A minibinder against the bacterial biopolymer transporter Tol

The starting design was a 69-residue minibinder that lay against the bacterial biopolymer transporter Tol by pairing two of its own strands with strands of the target. All structures and binding effects described here were inferred by computation, not observed in experiments.

Target sequence: MQTPKSKVFWLAGVEVATGKGIRYPIQRQHWSVHFNLSPDGKRFAGDGGGPRSVAAPGNGQWIYLFTPRGRELQVEKLVDLRNHDYRLEPNVTFTPDGKWVVFRSNMHGGSHVYAVEVAPAP

Starting binder sequence: GRRLVKAAGPDEEEFSDLVDNPEINPDYLKKLQKEIDEFKAKLSKDFEVLQILEDQGGRWVWFVIKEKN

Backbone model:
Amino acid sequence: MQTPKSKVFWLAGVEVATGKGIRYPIQRQHWSVHFNLSPDGKRFAGDGGGPRSVAAPGNGQWIYLFTPRGRELQVEKLVDLRNHDYRLEPNVTFTPDGKWVVFRSNMHGGSHVYAVEVAPAP
Amino acid sequence: GRRLVKAAGPDEEEFSDLVDNPEINPDYLKKLQKEIDEFKAKLSKDFEVLQILEDQGGRWVWFVIKEKN
Repeated sequence: MQTPKSKVFWLAGVEVATGKGIRYPIQRQHWSVHFNLSPDGKRFAGDGGGPRSVAAPGNGQWIYLFTPRGRELQVEKLVDLRNHDYRLEPNVTFTPDGKWVVFRSNMHGGSHVYAVEVAPAP
Repeated sequence: GRRLVKAAGPDEEEFSDLVDNPEINPDYLKKLQKEIDEFKAKLSKDFEVLQILEDQGGRWVWFVIKEKN
């Protein structure tokens, strides 16, 4: 009896100088259409997906922040995108100083640019 | 406590002249691209590569991947 192969998303990193690698699984509810890496390379943002998104159908309508912790990604829900229509891709992007995550959304009618603060907790 | 603000989104982004970094070492850029290509090829045997992410300093390259069928 063969078990069906599950589809799992990963963040797979490699250190350029050494070739050393590490992988972090991305849980199904946190899959995102687009990811972005913070300028210091320590955190990731994801923009979730809507009902018809290939990456995250039917769940996960949030702006997410991912922070590596051991073998896992700690995940924070930053902004609720329940009213966002994903035909407009949010396109999460960290600001150059890494203190904000910028995205666009139609969640309040019309397309607007938003920023959510993500400066590290002390 | 995280703040959410509606940032001013220009109809047209202020286009400063391109910020070029002419001091980037060309040999390092070739090494970085070679490493990306090699790891992408290795990963592509078993995974679909959806996105490639690089930090500002180029010390790590990250791949968003999923298993092939």

In and around the binder's first strand, R3, V5 and A7 made backbone hydrogen bonds to target E117, A115 and V113. Along its third strand, R59, V61, F63 and I65 did the same with target V16, V14, A12 and W10. Binder L53, from the second strand, joined binder W62 on a hydrophobic patch around target L37 and F44. Each variant was built on the working design, meaning the best so far, and compared with it.

The first variant was R3F+E35S+I65A. R3 had rested on target W100 and formed a salt bridge with target E117, E35 had grazed target V16, and I65 had leaned on target W10. Predicted binding weakened sharply, and the binder could no longer be placed reliably. Lost charge pairing or hydrophobic contact could have been responsible, but the substitutions were not separated.

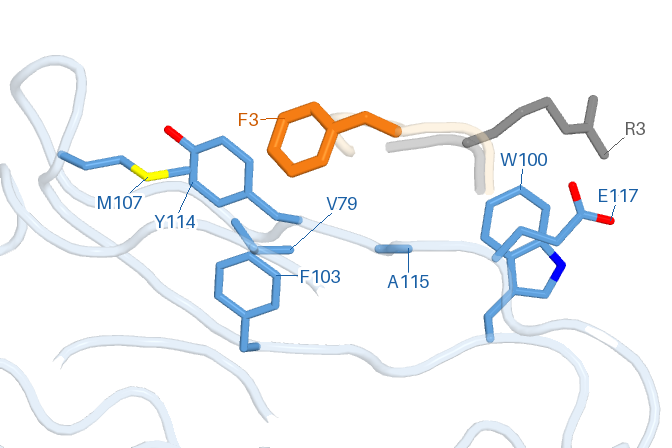
R3F is shown with the old side chain gray, the new one orange and target residues, including W100 and E117, blue. The close-ups each come from a single predicted structure, whose polar contacts are dashed; only those that persist from model to model count as bonds in the text.

K6Y changed a first-strand lysine lying against target H112 and Y114. The predicted advantage went to the working design by a wide margin. No dependable arrangement emerged, perhaps because a rigid ring could not fit where the flexible lysine had.

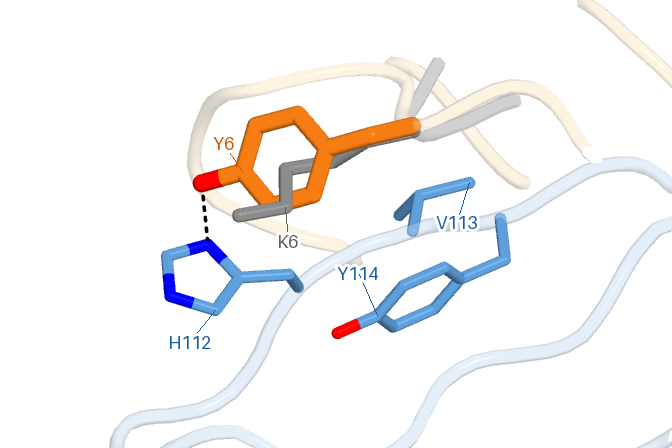
K6Y is shown with target H112, V113 and Y114.

R3Y+Q56F+W60F altered the arginine paired with target E117, a loop glutamine backbone-bonded to target P39, and a tryptophan covering target G13, V14, E15 and I22. By prediction, this variant probably bound worse. Its placement was uncertain, leaving no contacts to identify the cause.

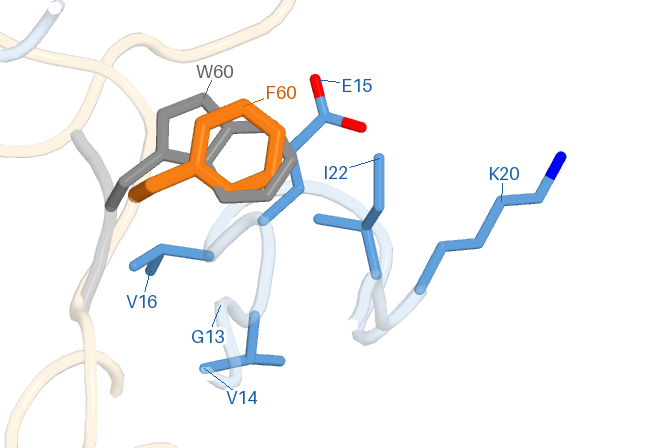
W60F is shown with target G13, V14, E15 and I22.

R3Y+E35K+W60A revisited the same arginine and tryptophan, along with the helical glutamate near target V16. It was classed as roughly neutral for predicted affinity. Y3 touched target E117 without the salt bridge, K35 settled against target V16, and A60 kept only glancing contacts. Elsewhere, binder F15 gained contact with target N91, F103 and R104. Apparently neither R3 nor W60 was indispensable, although gains may have offset losses.

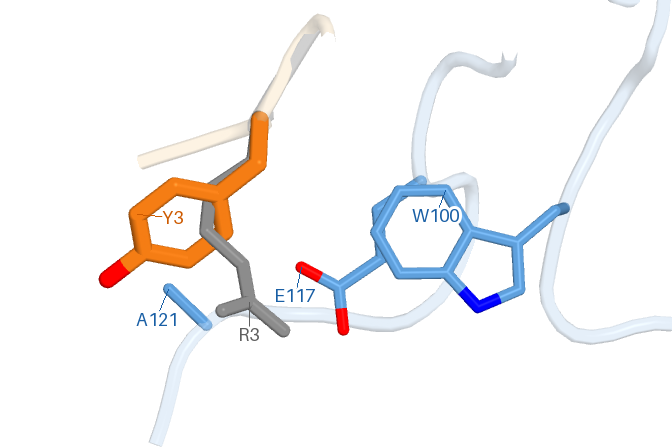
R3Y is shown with target W100, E117 and A121.

V64W+I65W+N69W changed two third-strand residues, which touched target F35 and W10 respectively, and the terminal asparagine, which brushed target K5 and K7. Computed affinity fell steeply, with no trustworthy model of the complex. The tryptophans may have crowded the paired strands.

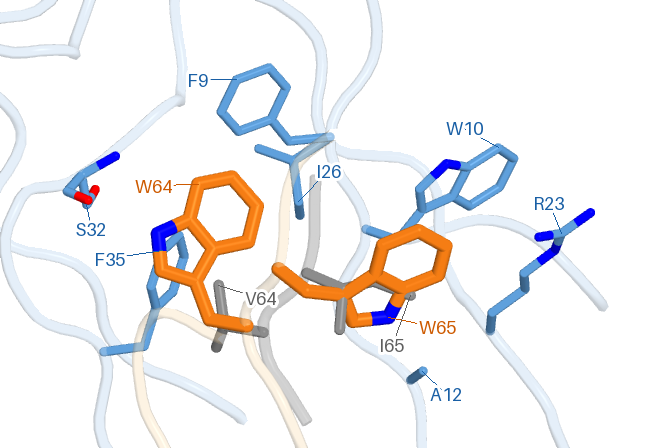
V64W+I65W is shown with target F9, W10, A12 and F35.

R3Y+V5M+V61I involved three residues backbone-bonded to target E117, A115 and V14, with V5 also touching target W100. The combination was predicted to weaken binding greatly, and its position was unresolved. Since R3Y had been tolerated in another combination, suspicion fell on enlarging one or both valines.

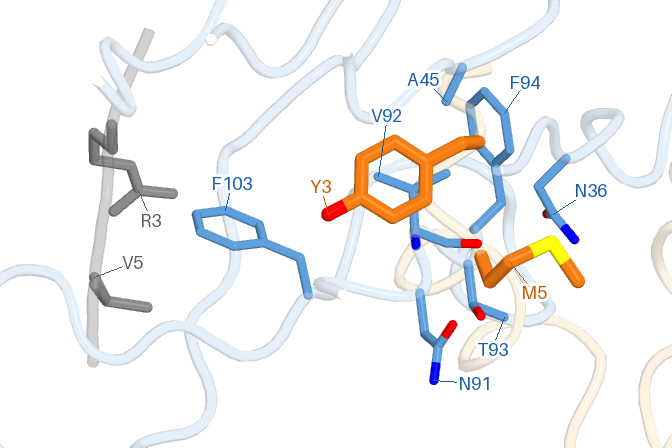
R3Y+V5M is overlaid on the earlier design's pose, with target N91, T93 and F103 among the residues drawn.

R2W replaced a loop arginine that formed a salt bridge with target E76 and hydrogen bonds to the target backbone at E117 and A119. Modelled binding weakened, and no reliable placement was found. Tryptophan lacks arginine's charge and most of its hydrogen-bond donors, a plausible reason for the loss.

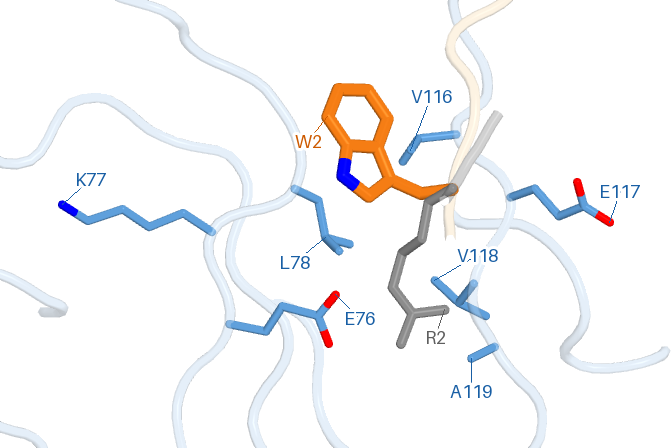
R2W is shown with target E76, E117, V118 and A119.

N21R lengthened a loop residue that had no persistent contact with the target. The predicted advantage went to the variant, which became the working design. R21 hydrogen-bonded to the backbone of target L37 and lay against target P39 and P96, suggesting that its reach supplied a new anchor. Binder F15 also engaged target N91, F103 and R104, though it had done so earlier without a net gain.

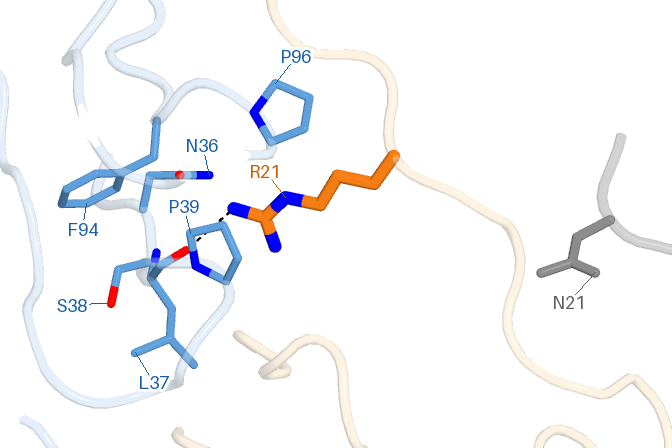
N21R is shown with target L37, P39 and P96, with the earlier binder overlaid on the variant's pose.

E12N removed a first-helix charge that had paired with target R104. According to the prediction, it probably bound about the same, and it was not kept. N12 and binder A8 now touched target V113, so the salt bridge either mattered little or was compensated.

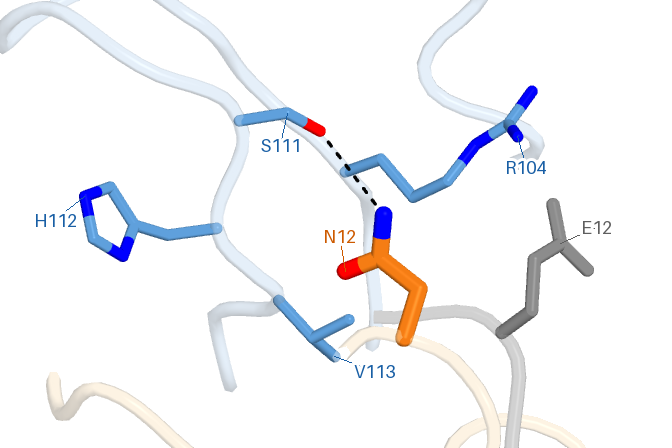
E12N is shown with target R104, S111, H112 and V113.

V19T+R59Y+W62F changed a helical valine against target T93 and V102, a loop arginine backbone-bonded to target V16, and the tryptophan among target L11, A12, G13, I22, Y24, L37 and F44. It was computationally classed as affinity-enhancing, and all three substitutions were carried forward with N21R. Each new residue kept its predecessor's partners. Binder F15 gained target T93 and binder V64 gained target F9, while some other contacts lapsed. Phenylalanine may have fitted the hydrophobic patch more comfortably, but no single substitution could be credited.

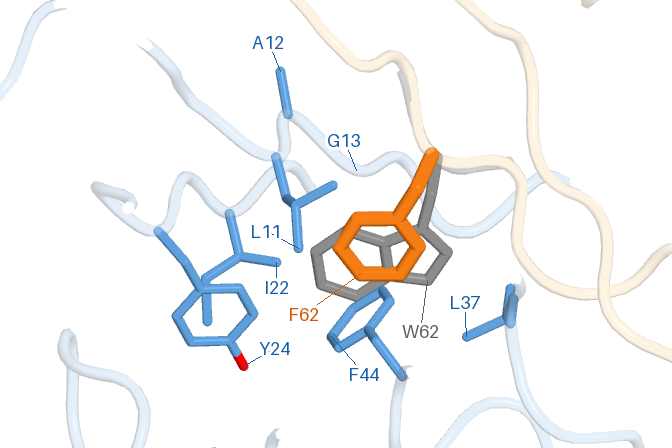
W62F is shown with target L11, I22, Y24, L37 and F44.

L53T+V61I+F62I altered that phenylalanine, the neighbouring valine bonded to target V14, and the leucine against target F35, N36, L37 and F44. Predicted affinity fell a long way. T53 only skimmed target H34 and F35, and I62 lost target A12, G13, I22 and Y24 while picking up F35 and N36. I61 kept its backbone bond and added target V16, but binder R21 lost its hold on target L37 and P39. The likeliest reading was that smaller, beta-branched residues at 53 and 62 underfilled the patch.

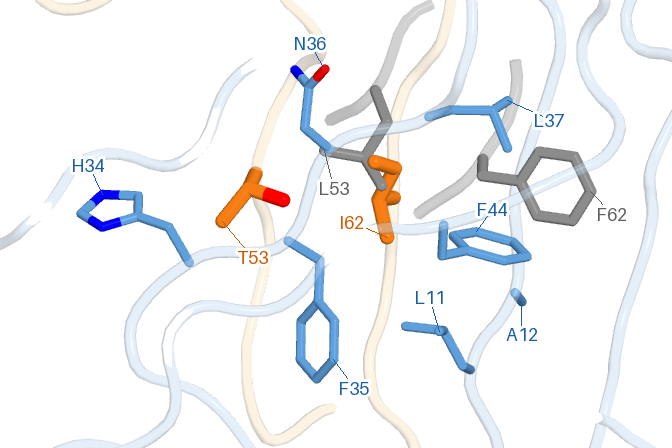
L53T+F62I is shown with target L11, F35, L37 and F44.

E54T changed a second-strand residue in marginal contact with target L37. The prediction was essentially a tie, and E54 stayed. Threonine was just as peripheral, which probably explained the indifference, and new contacts from binder D11 to target S111 and H112 brought no evident benefit.

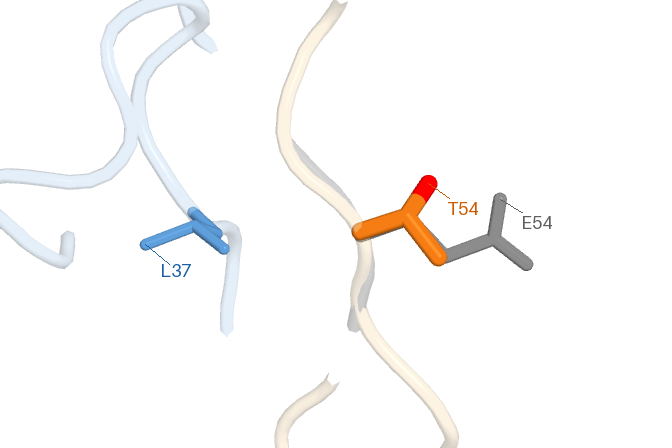
E54T is shown with target L37.

K66P replaced a third-strand lysine resting on target V8 and F9. It was expected to bind far worse than the working design, and the complex could not be modelled with confidence. Proline restricts the backbone and lacks an amide hydrogen, so it may have distorted the end of the paired strand.

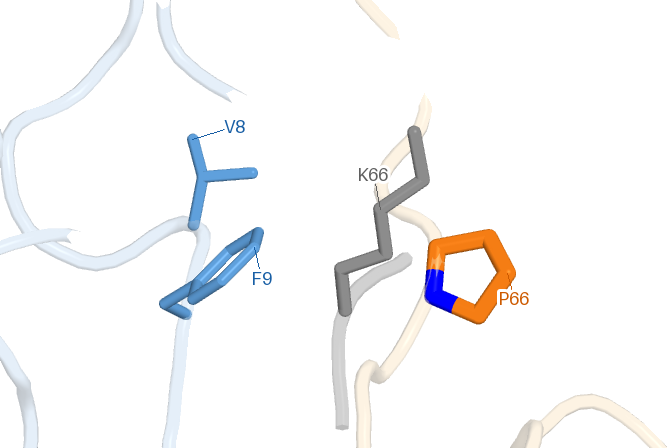
K66P is overlaid on the earlier design's pose, beside target V8 and F9.

I65L moved the side-chain branch of the residue that touched and backbone-bonded to target W10. The prediction classed it as affinity-reducing. L65 kept both interactions and added target A12, while binder F47 lost target R23. These contacts did not clearly explain the result, though isoleucine's greater preference for strands may have mattered.

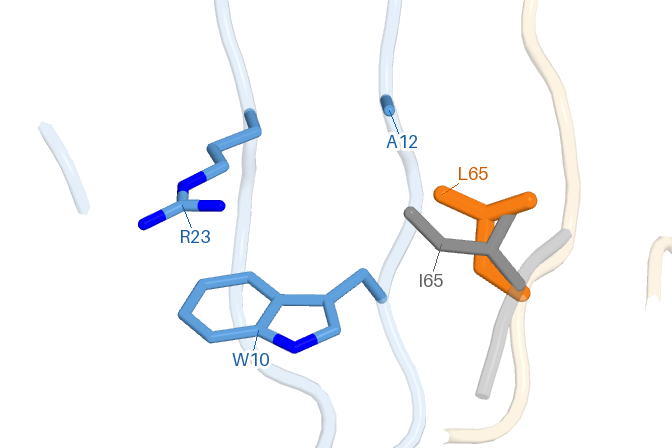
I65L is shown with target W10, A12 and R23.

F39R+K66R+E67D changed a helical phenylalanine on target V14, the lysine on target V8 and F9, and a glutamate just within reach of target V8. Computed affinity stayed about level, and none was adopted. R39 retained target V14 and bonded to the backbone of target G19, R66 touched target K7 and F9, and D67 met target K7. Arginine's long aliphatic stem may have preserved enough of the earlier packing.

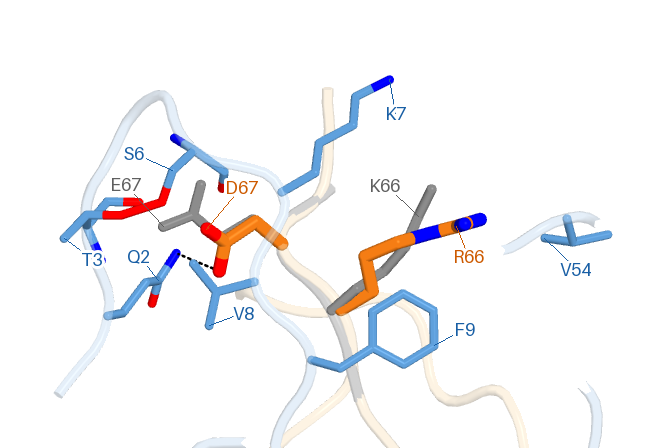
K66R+E67D is shown with target K7, V8 and F9.

G58R added a side chain to a loop glycine that lightly touched target V16. It was predicted to weaken binding. R58 made the same faint contact, so the interface offered no explanation, but the turn may have needed glycine's backbone freedom.

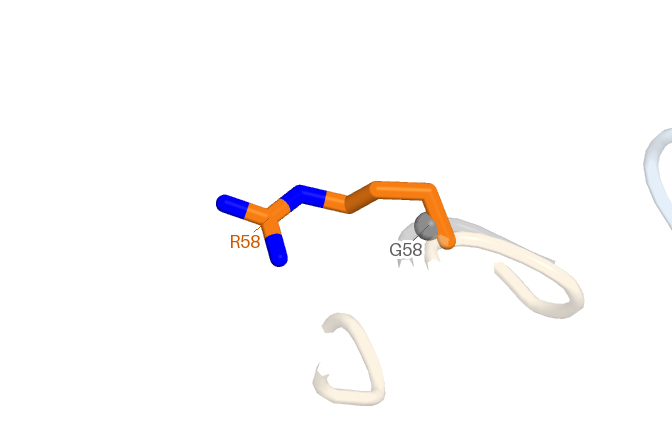
G58R is shown with no target residue close enough to draw.

P10D replaced a loop proline lying against target S111. Predicted binding was essentially unchanged, and P10 was retained. D10 had no lasting partner on the target, suggesting that the proline's contact contributed little.

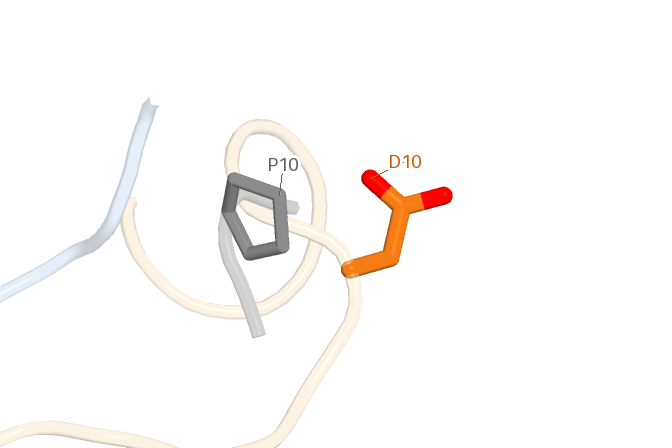
P10D is shown with the earlier binder overlaid on the variant's pose and no target residue near enough to draw.

The best design overall was therefore V19T+N21R+R59Y+W62F. It was predicted to bind far better than the starting design, and its interface was modelled with confidence.

Final binder sequence: GRRLVKAAGPDEEEFSDLTDRPEINPDYLKKLQKEIDEFKAKLSKDFEVLQILEDQGGYWVFFVIKEKN

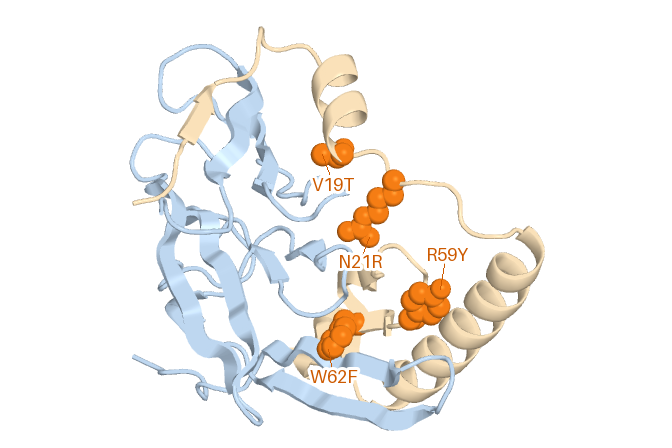
The final complex is shown with the target pale blue, the binder pale orange and the side chains that differ from the start as orange spheres.

For this target, the predictions favored preserving both strand pairings, through binder positions 3, 5 and 7 and positions 59, 61, 63 and 65. Around them, they favored arginine at 2 beside target E76, lysine at 6, glycine at 58 and isoleucine at 65. The hydrophobic patch around target L37 and F44 was best served by leucine at 53 and an aromatic ring at 62, with phenylalanine preferred in the company of binder T19 and Y59. Arginine at 21, reaching the target backbone, was the only substitution predicted to help on its own. Binder positions 10, 12 and 54 tolerated the changes tried. The predictions argued against tryptophan at 2, tyrosine at 6 and proline at 66 and, less certainly because the evidence came from combinations, against adding bulk at 5, 61, 64 and 65 or shrinking the side chains at 53 and 62 to beta-branched ones.